# Reading a minibinder interface on an aldehyde-activating protein

The binder covered a surface of strands and loops on the aldehyde-activating protein from an unclassified Rhizobacter. This surface combined a largely hydrophobic patch, a loop bearing an aspartate, and a stretch near the C-terminus with a tryptophan among polar and charged neighbours.

Target sequence: MHQGSCHCGAVRLTLPSTPEVATDCNCSLCRRIGGPWVYFEFGTVTIEGHPGSTEAYVQGDKTLRTIRCRHCGCVTHWEPIDVKAGARHGVHLGNFDPRLIASVRVRKFDGADTWKFLDE

The starting design was a helical minibinder of 64 residues: QISESDLDFDFEVWERFAKKNPKVKRLLRYFMRALHVGNEELGEERKEIVKKQVKKEYGVDLKN

Structure prediction before any mutation:
């Protein structure tokens, strides 16, 4: 089990399995908050301290909200605004041991323009 | 994860209209974001919005 947390420890995350692939997105929001991201079925990541110690940012299309620790500001994950069958959530790997990031395949995704993986 | 093989439409055709029209590009992005979060119902709704916009501006019926 891989465990991570925001910097102050108020929000703690436990992954259900070892991720094999992570996404490095270059969109306007992601270039500010970093990454990379891993995705799991909604509800399979244990997230302690959410929602009690977190705040959300909602973009204008209201598809998802990005969640951060209200104390230290670290972005920990994102979740759909409207959770349906088959929903996913994304986990910010910057909150985990850097060895985890080094062990996963990171794919660059051009979220800013083309919506395509760049295969680099 | 989103991949090109997970899309049930001709992305190259839709991308052509998006390159020429910022409004279509934004609407296509909204559709892709709905797929990304796993909201199939929202995805279908936004797919139809893209189709309607392309039909309105270019007279073209996108099929996928």
């Amino acid at each position: 089990m891989h465990q991570g947390s925001c910097h102050c420890g108020a929000v703690r995350l436990t992954l259900p399995s070892t991720p094999e692939v992570a996404t490095d997105c270059n969109c306007s929001l992601c270039r500010r908050i970093g990454g990379p991201w891993v995705y799991f079925e909604f509800g399979t990541v244990t997230i302690e301290g959410h929602p009690g110690s977190t705040e959300a940012y909602v973009q204008g299309d209201k598809t998802l909200r990005t969640i951060r620790c209200r104390h230290c500001g670290c972005v920990t994950h994102w979740e759909p605004i409207d959770v349906k069958a088959g929903a996913r959530h994304g986990v910010h790997l910057g909150n985990f041991d850097p060895r985890l990031i080094a062990s996963v395949r990171v794919r660059k995704f051009d979220g800013a323009d083309t919506w395509k993986f760049l295969d680099e | 994860q989103i991949s090109e093989s997970d899309l049930d439409f001709d992305f190259e055709v839709w991308e052509r209209f998006a390159k020429k029209n910022p409004k279509v590009k934004r609407l296509l992005r909204y559709f892709m974001r709905a797929l990304h979060v796993g909201n199939e119902e929202l995805g279908e709704e936004r797919k139809e919005i893209v189709k309607k916009q392309v039909k309105k501006e270019y007279g073209v019926d996108l099929k996928n």

All structures and outcomes here were computed, and none of the binders was made or measured in a laboratory.

Binder helix 2 lay across the target's patch (Y39, L64, W78 and P80) and reached target D61 and W115. Helix 1 met target K116, while helix 3 contacted target D61, T63 and K84. Each variant made one change to the incumbent, the best design up to that point.

## 1. R33A

R33A, in helix 2, scored below the starting design. The arginine had formed a salt bridge with target D61, hydrogen-bonded to Q59 and rested against D61 and T63. Alanine offers neither that charge nor that reach, which probably explains the decline, although the variant could not be placed reliably on the target.

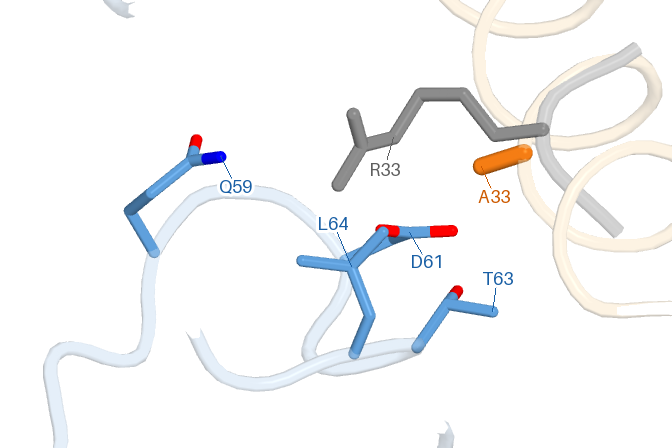
R33A beside target Q59, D61, T63 and L64, with the old side chain in gray, the new one in orange and target residues in blue. The close-ups each come from a single predicted structure, whose polar contacts are dashed; the text goes by what most predictions agree on, which may be fewer bonds.

## 2. L28F

L28F scored level with the incumbent and was not kept. Neither side chain at this helix 2 position touched the target consistently, so the larger ring apparently had little to add.

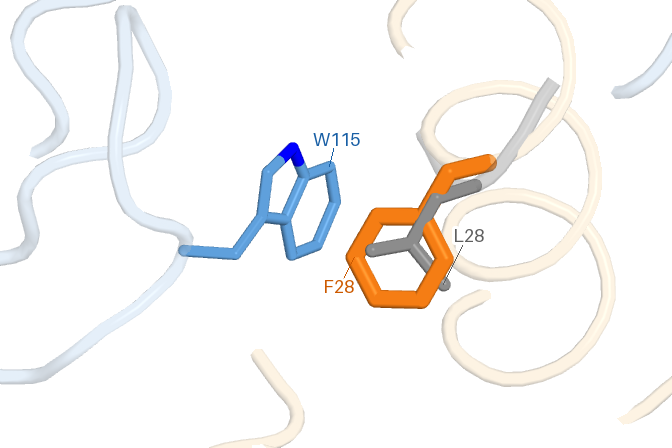
L28F with target W115.

## 3. E4D

E4D also scored about the same as the incumbent, which stayed in place. The change shortened an acidic side chain in helix 1, and neither version had a lasting partner on the target.

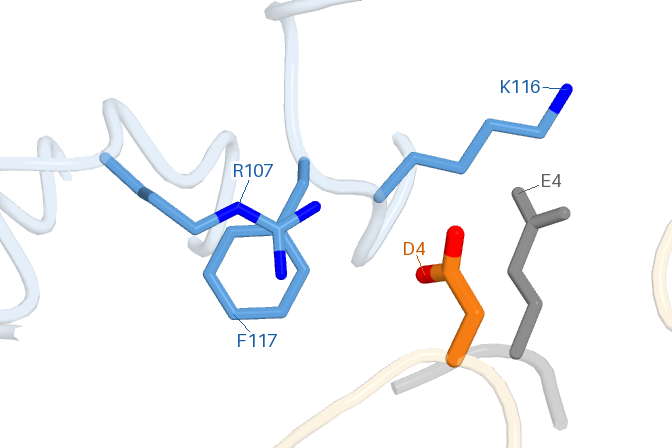
E4D with target R107, K116 and F117.

## 4. F11R

With F11R in helix 1, the variant scored on a par with the incumbent and was set aside. Arginine lay against target K116, as phenylalanine had, and added hydrogen bonds to the backbone of target T114 and W115. Any benefit may have been offset by placing a positive charge beside a lysine, or by binder R33 losing touch with target Q59 and T63.

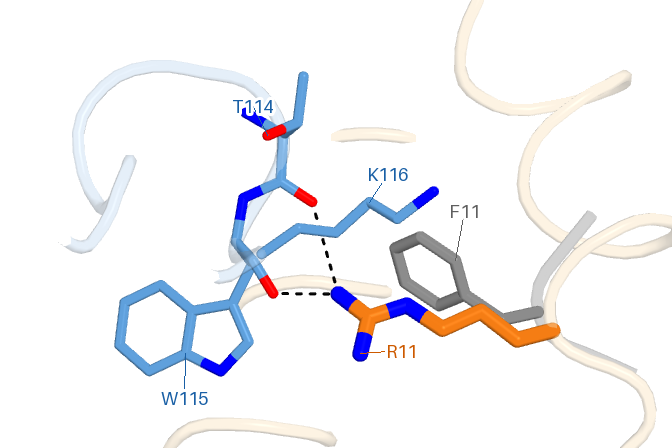
F11R with target T114, W115 and K116.

## 5. R46N

R46N scored far below the incumbent. From helix 3, the arginine had made a salt bridge with target D61 and hydrogen bonds to both T63 and the D61 backbone. Short, neutral asparagine was unlikely to sustain that network, and the variant's position on the target was uncertain.

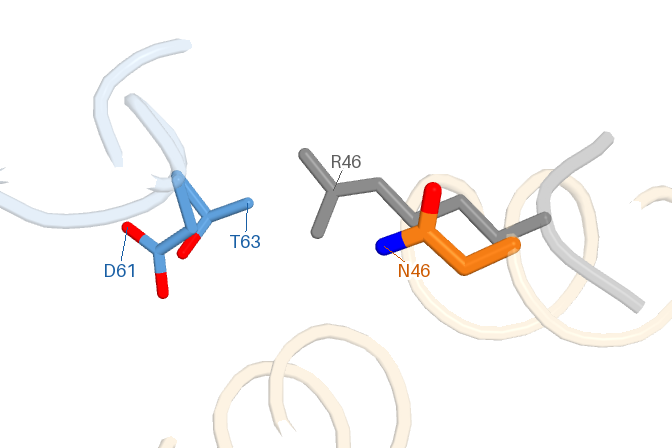
R46N with target D61 and T63.

## 6. F11D

F11D scored above the incumbent and replaced it. A salt bridge with target K116 succeeded the phenylalanine's packing there. Binder W14 also settled against target T114 and K116, while some contacts disappeared, including binder E15's salt bridge to K116. Since arginine at position 11 had brought no gain, a charge complementary to the lysine seems the likeliest advantage.

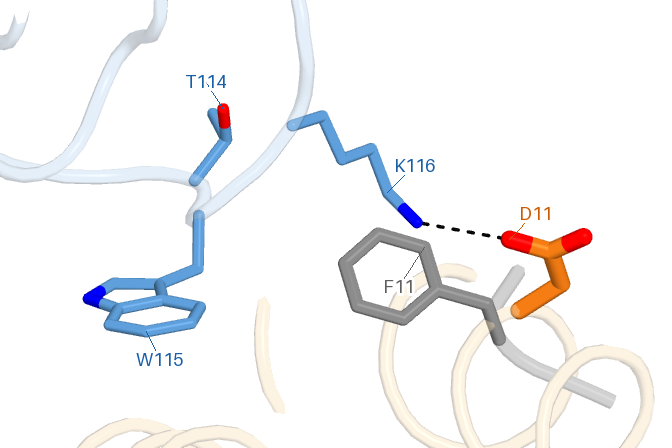
F11D with target T114, W115 and K116.

## 7. L7Q

Added to F11D, L7Q scored above the incumbent and was carried forward. The helix 1 leucine had made no stable contact, and glutamine only grazed target K116. Elsewhere, binder K25 regained its packing against target D113. These small differences hardly explain the gain, though a polar side chain may have suited this edge of the interface.

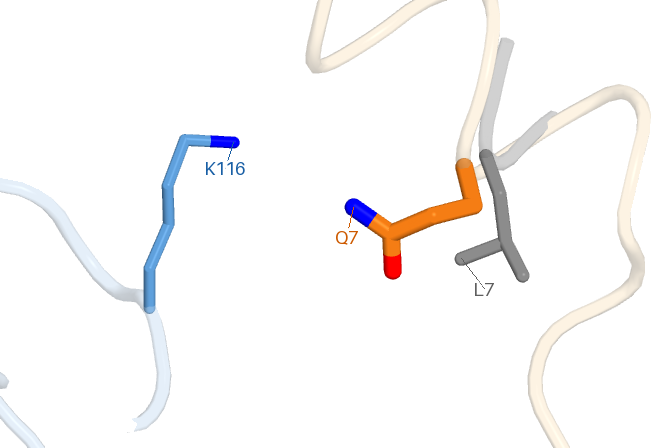
L7Q with target K116.

## 8. D6Y

The D6Y variant scored below the incumbent. Neither residue at this helix 1 position engaged the target steadily, but a salt bridge between binder D10 and target K116 was lost. The effect was therefore probably indirect, perhaps through the way the helix sat.

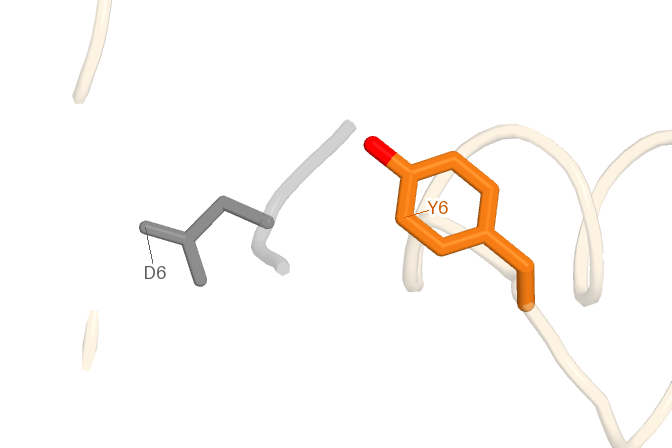
D6Y, with the old binder laid onto the new pose and no target residue near enough to draw.

## 9. D10N

D10N scored above the incumbent and joined F11D and L7Q. This helix 1 position exchanged its salt bridge with target K116 for a hydrogen bond to the T114 backbone. An amide can donate a hydrogen bond to a backbone carbonyl, which a charged carboxylate cannot, and binder D11 remained to pair with the lysine.

Other rearrangements may have contributed. Binder Q7 gained a hydrogen bond to the backbone of target W115, and binder R29 came to rest on target A112 while losing its bond to the D113 backbone.

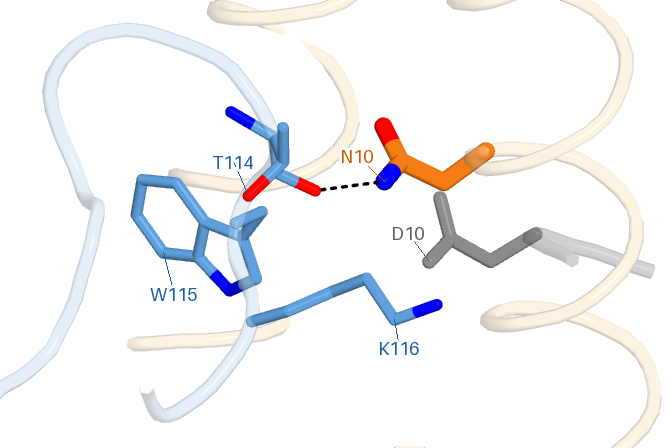
D10N with target T114, W115 and K116.

## 10. V37K

V37K, in helix 2, scored far below the incumbent. Valine had nestled among target T63, L64, W78 and P80, with its backbone hydrogen-bonded to that of R88. No dependable pose emerged for the variant. Burying a long, charged side chain in this mostly nonpolar site would be expected to weaken binding.

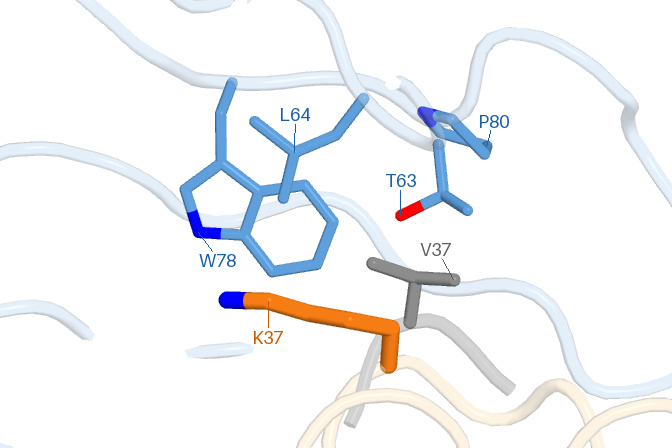
V37K with target T63, L64, W78 and P80.

## 11. G38D

G38D likewise scored far below the incumbent. In the loop after helix 2, glycine had skimmed target K84 through A87, whereas aspartate brushed G86 through R88. The binder shifted, breaking the links from its Q7, E41 and R46 to target W115, K84 and T63, respectively. The loop may have depended on glycine's small size or its unusual backbone freedom.

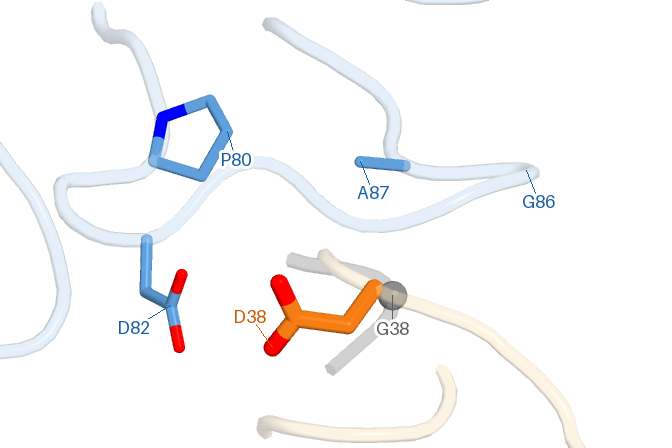
G38D with target P80, D82, G86 and A87.

## 12. N10S

With N10S, the design scored far below the incumbent. The asparagine's hydrogen bond to the backbone of target T114 gave way to a faint contact. Serine can also donate a hydrogen bond but was probably too short. Together with the result for aspartate, this suggested that position 10 needed both a donor and enough reach.

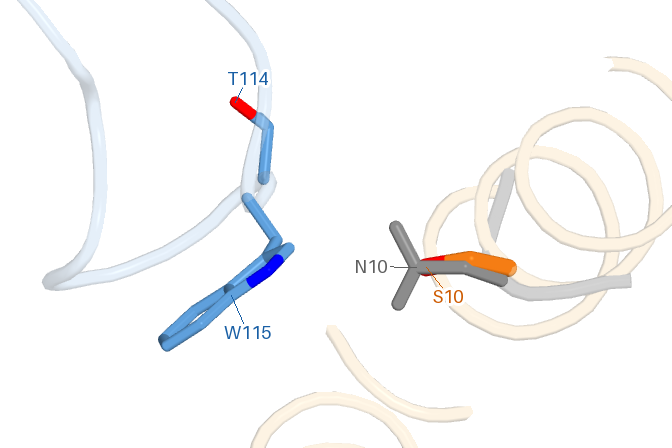
N10S with target T114 and W115.

## 13. Y30F

Y30F scored about even with the incumbent, and tyrosine was retained. Either ring on helix 2 leaned against target D61, so the hydroxyl appeared dispensable. Binder Q7 lost its hydrogen bond to target W115 at no evident cost.

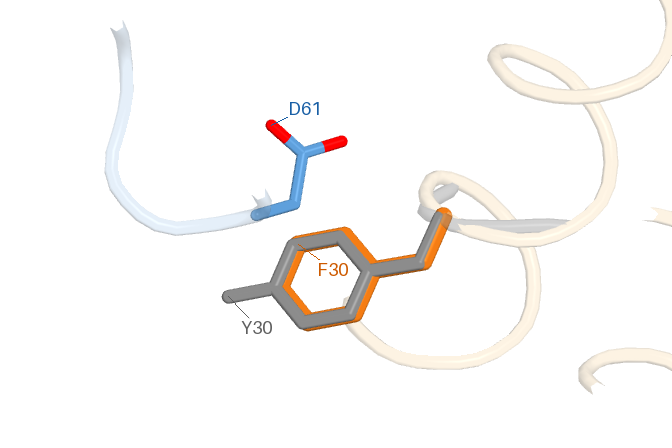
Y30F with target D61.

## 14. N39W

The loop change N39W scored far below the incumbent. Asparagine had lain against target K84, and the variant could not be positioned with confidence. The bulky indole may have crowded the place where binder and target loops met.

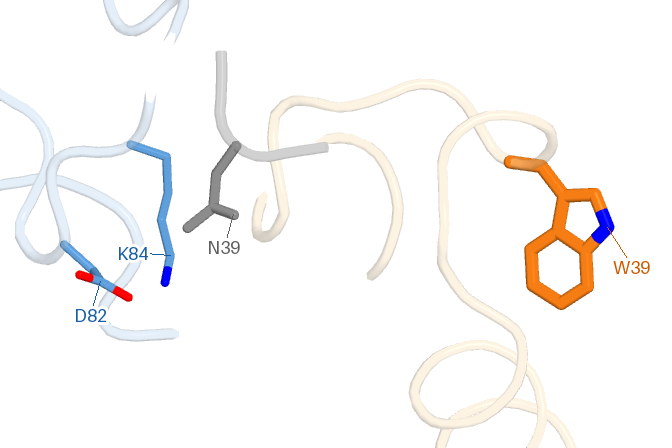
N39W, laid onto the earlier design's pose, with target D82 and K84.

## 15. Q7I

Q7I scored below the incumbent. Glutamine's hydrogen bond to the backbone of target W115 vanished, and isoleucine found no regular contact. That bond is unlikely to be the whole explanation, since Y30F lost it harmlessly and L7Q helped before it appeared. A preference for a polar residue fits the results for both leucine and isoleucine.

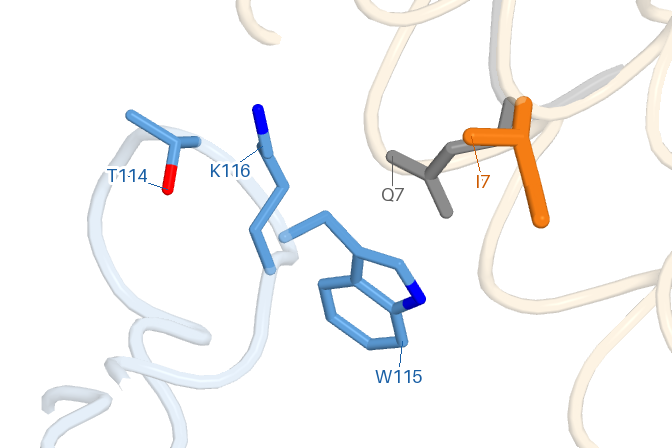
Q7I with target T114, W115 and K116.

## 16. M32L

M32L, in helix 2, scored far below the incumbent. Both side chains pressed against target W115, but with leucine, binder Q7 lost its bond to W115 and binder R29 no longer rested on target A112. Flexible, unbranched methionine may have fitted the indole better, although the contacts do not account for so large a drop.

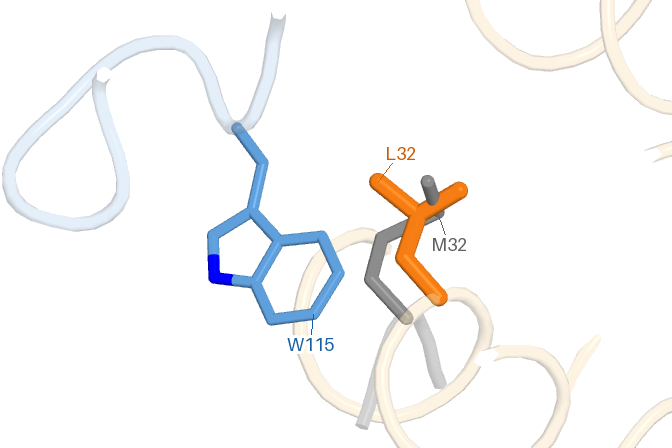
M32L with target W115.

## The final design

The best design overall carried L7Q/D10N/F11D, all in helix 1. It scored far above the start, and its interface was predicted with confidence.

Final sequence: QISESDQDFNDEVWERFAKKNPKVKRLLRYFMRALHVGNEELGEERKEIVKKQVKKEYGVDLKN

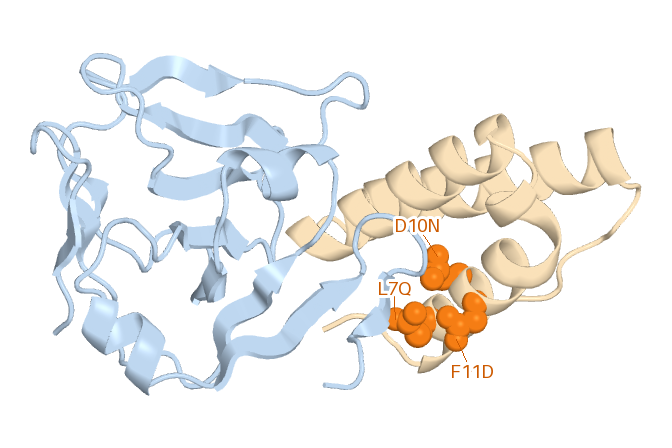
The whole final complex, with the target in pale blue, the binder in pale orange and the L7Q/D10N/F11D side chains as orange spheres.

## What this target wants from a binder

At the hydrophobic patch, the predictions favored compact, nonpolar valine at binder position 37. Its neighbour H36 contacted target Y39, W78, R88 and W115 but was never varied. Against target W115, methionine was preferred at binder position 32. Around target D61, the favored arrangement was a long, positive side chain at both binder positions 33 and 46, with either tyrosine or phenylalanine at 30.

Along target T114 to K116, the predictions favored a polar face on helix 1: amides at binder positions 7 and 10 that could reach the target backbone, and an acid at 11 to meet the lysine.

They argued against shortening the arginines at binder positions 33 and 46 or the asparagine at 10, and against lysine at 37, leucine at 32, aliphatic residues at 7 and tyrosine at 6. In the binder loop after helix 2, they favored keeping G38 and N39 over adding charge or bulk.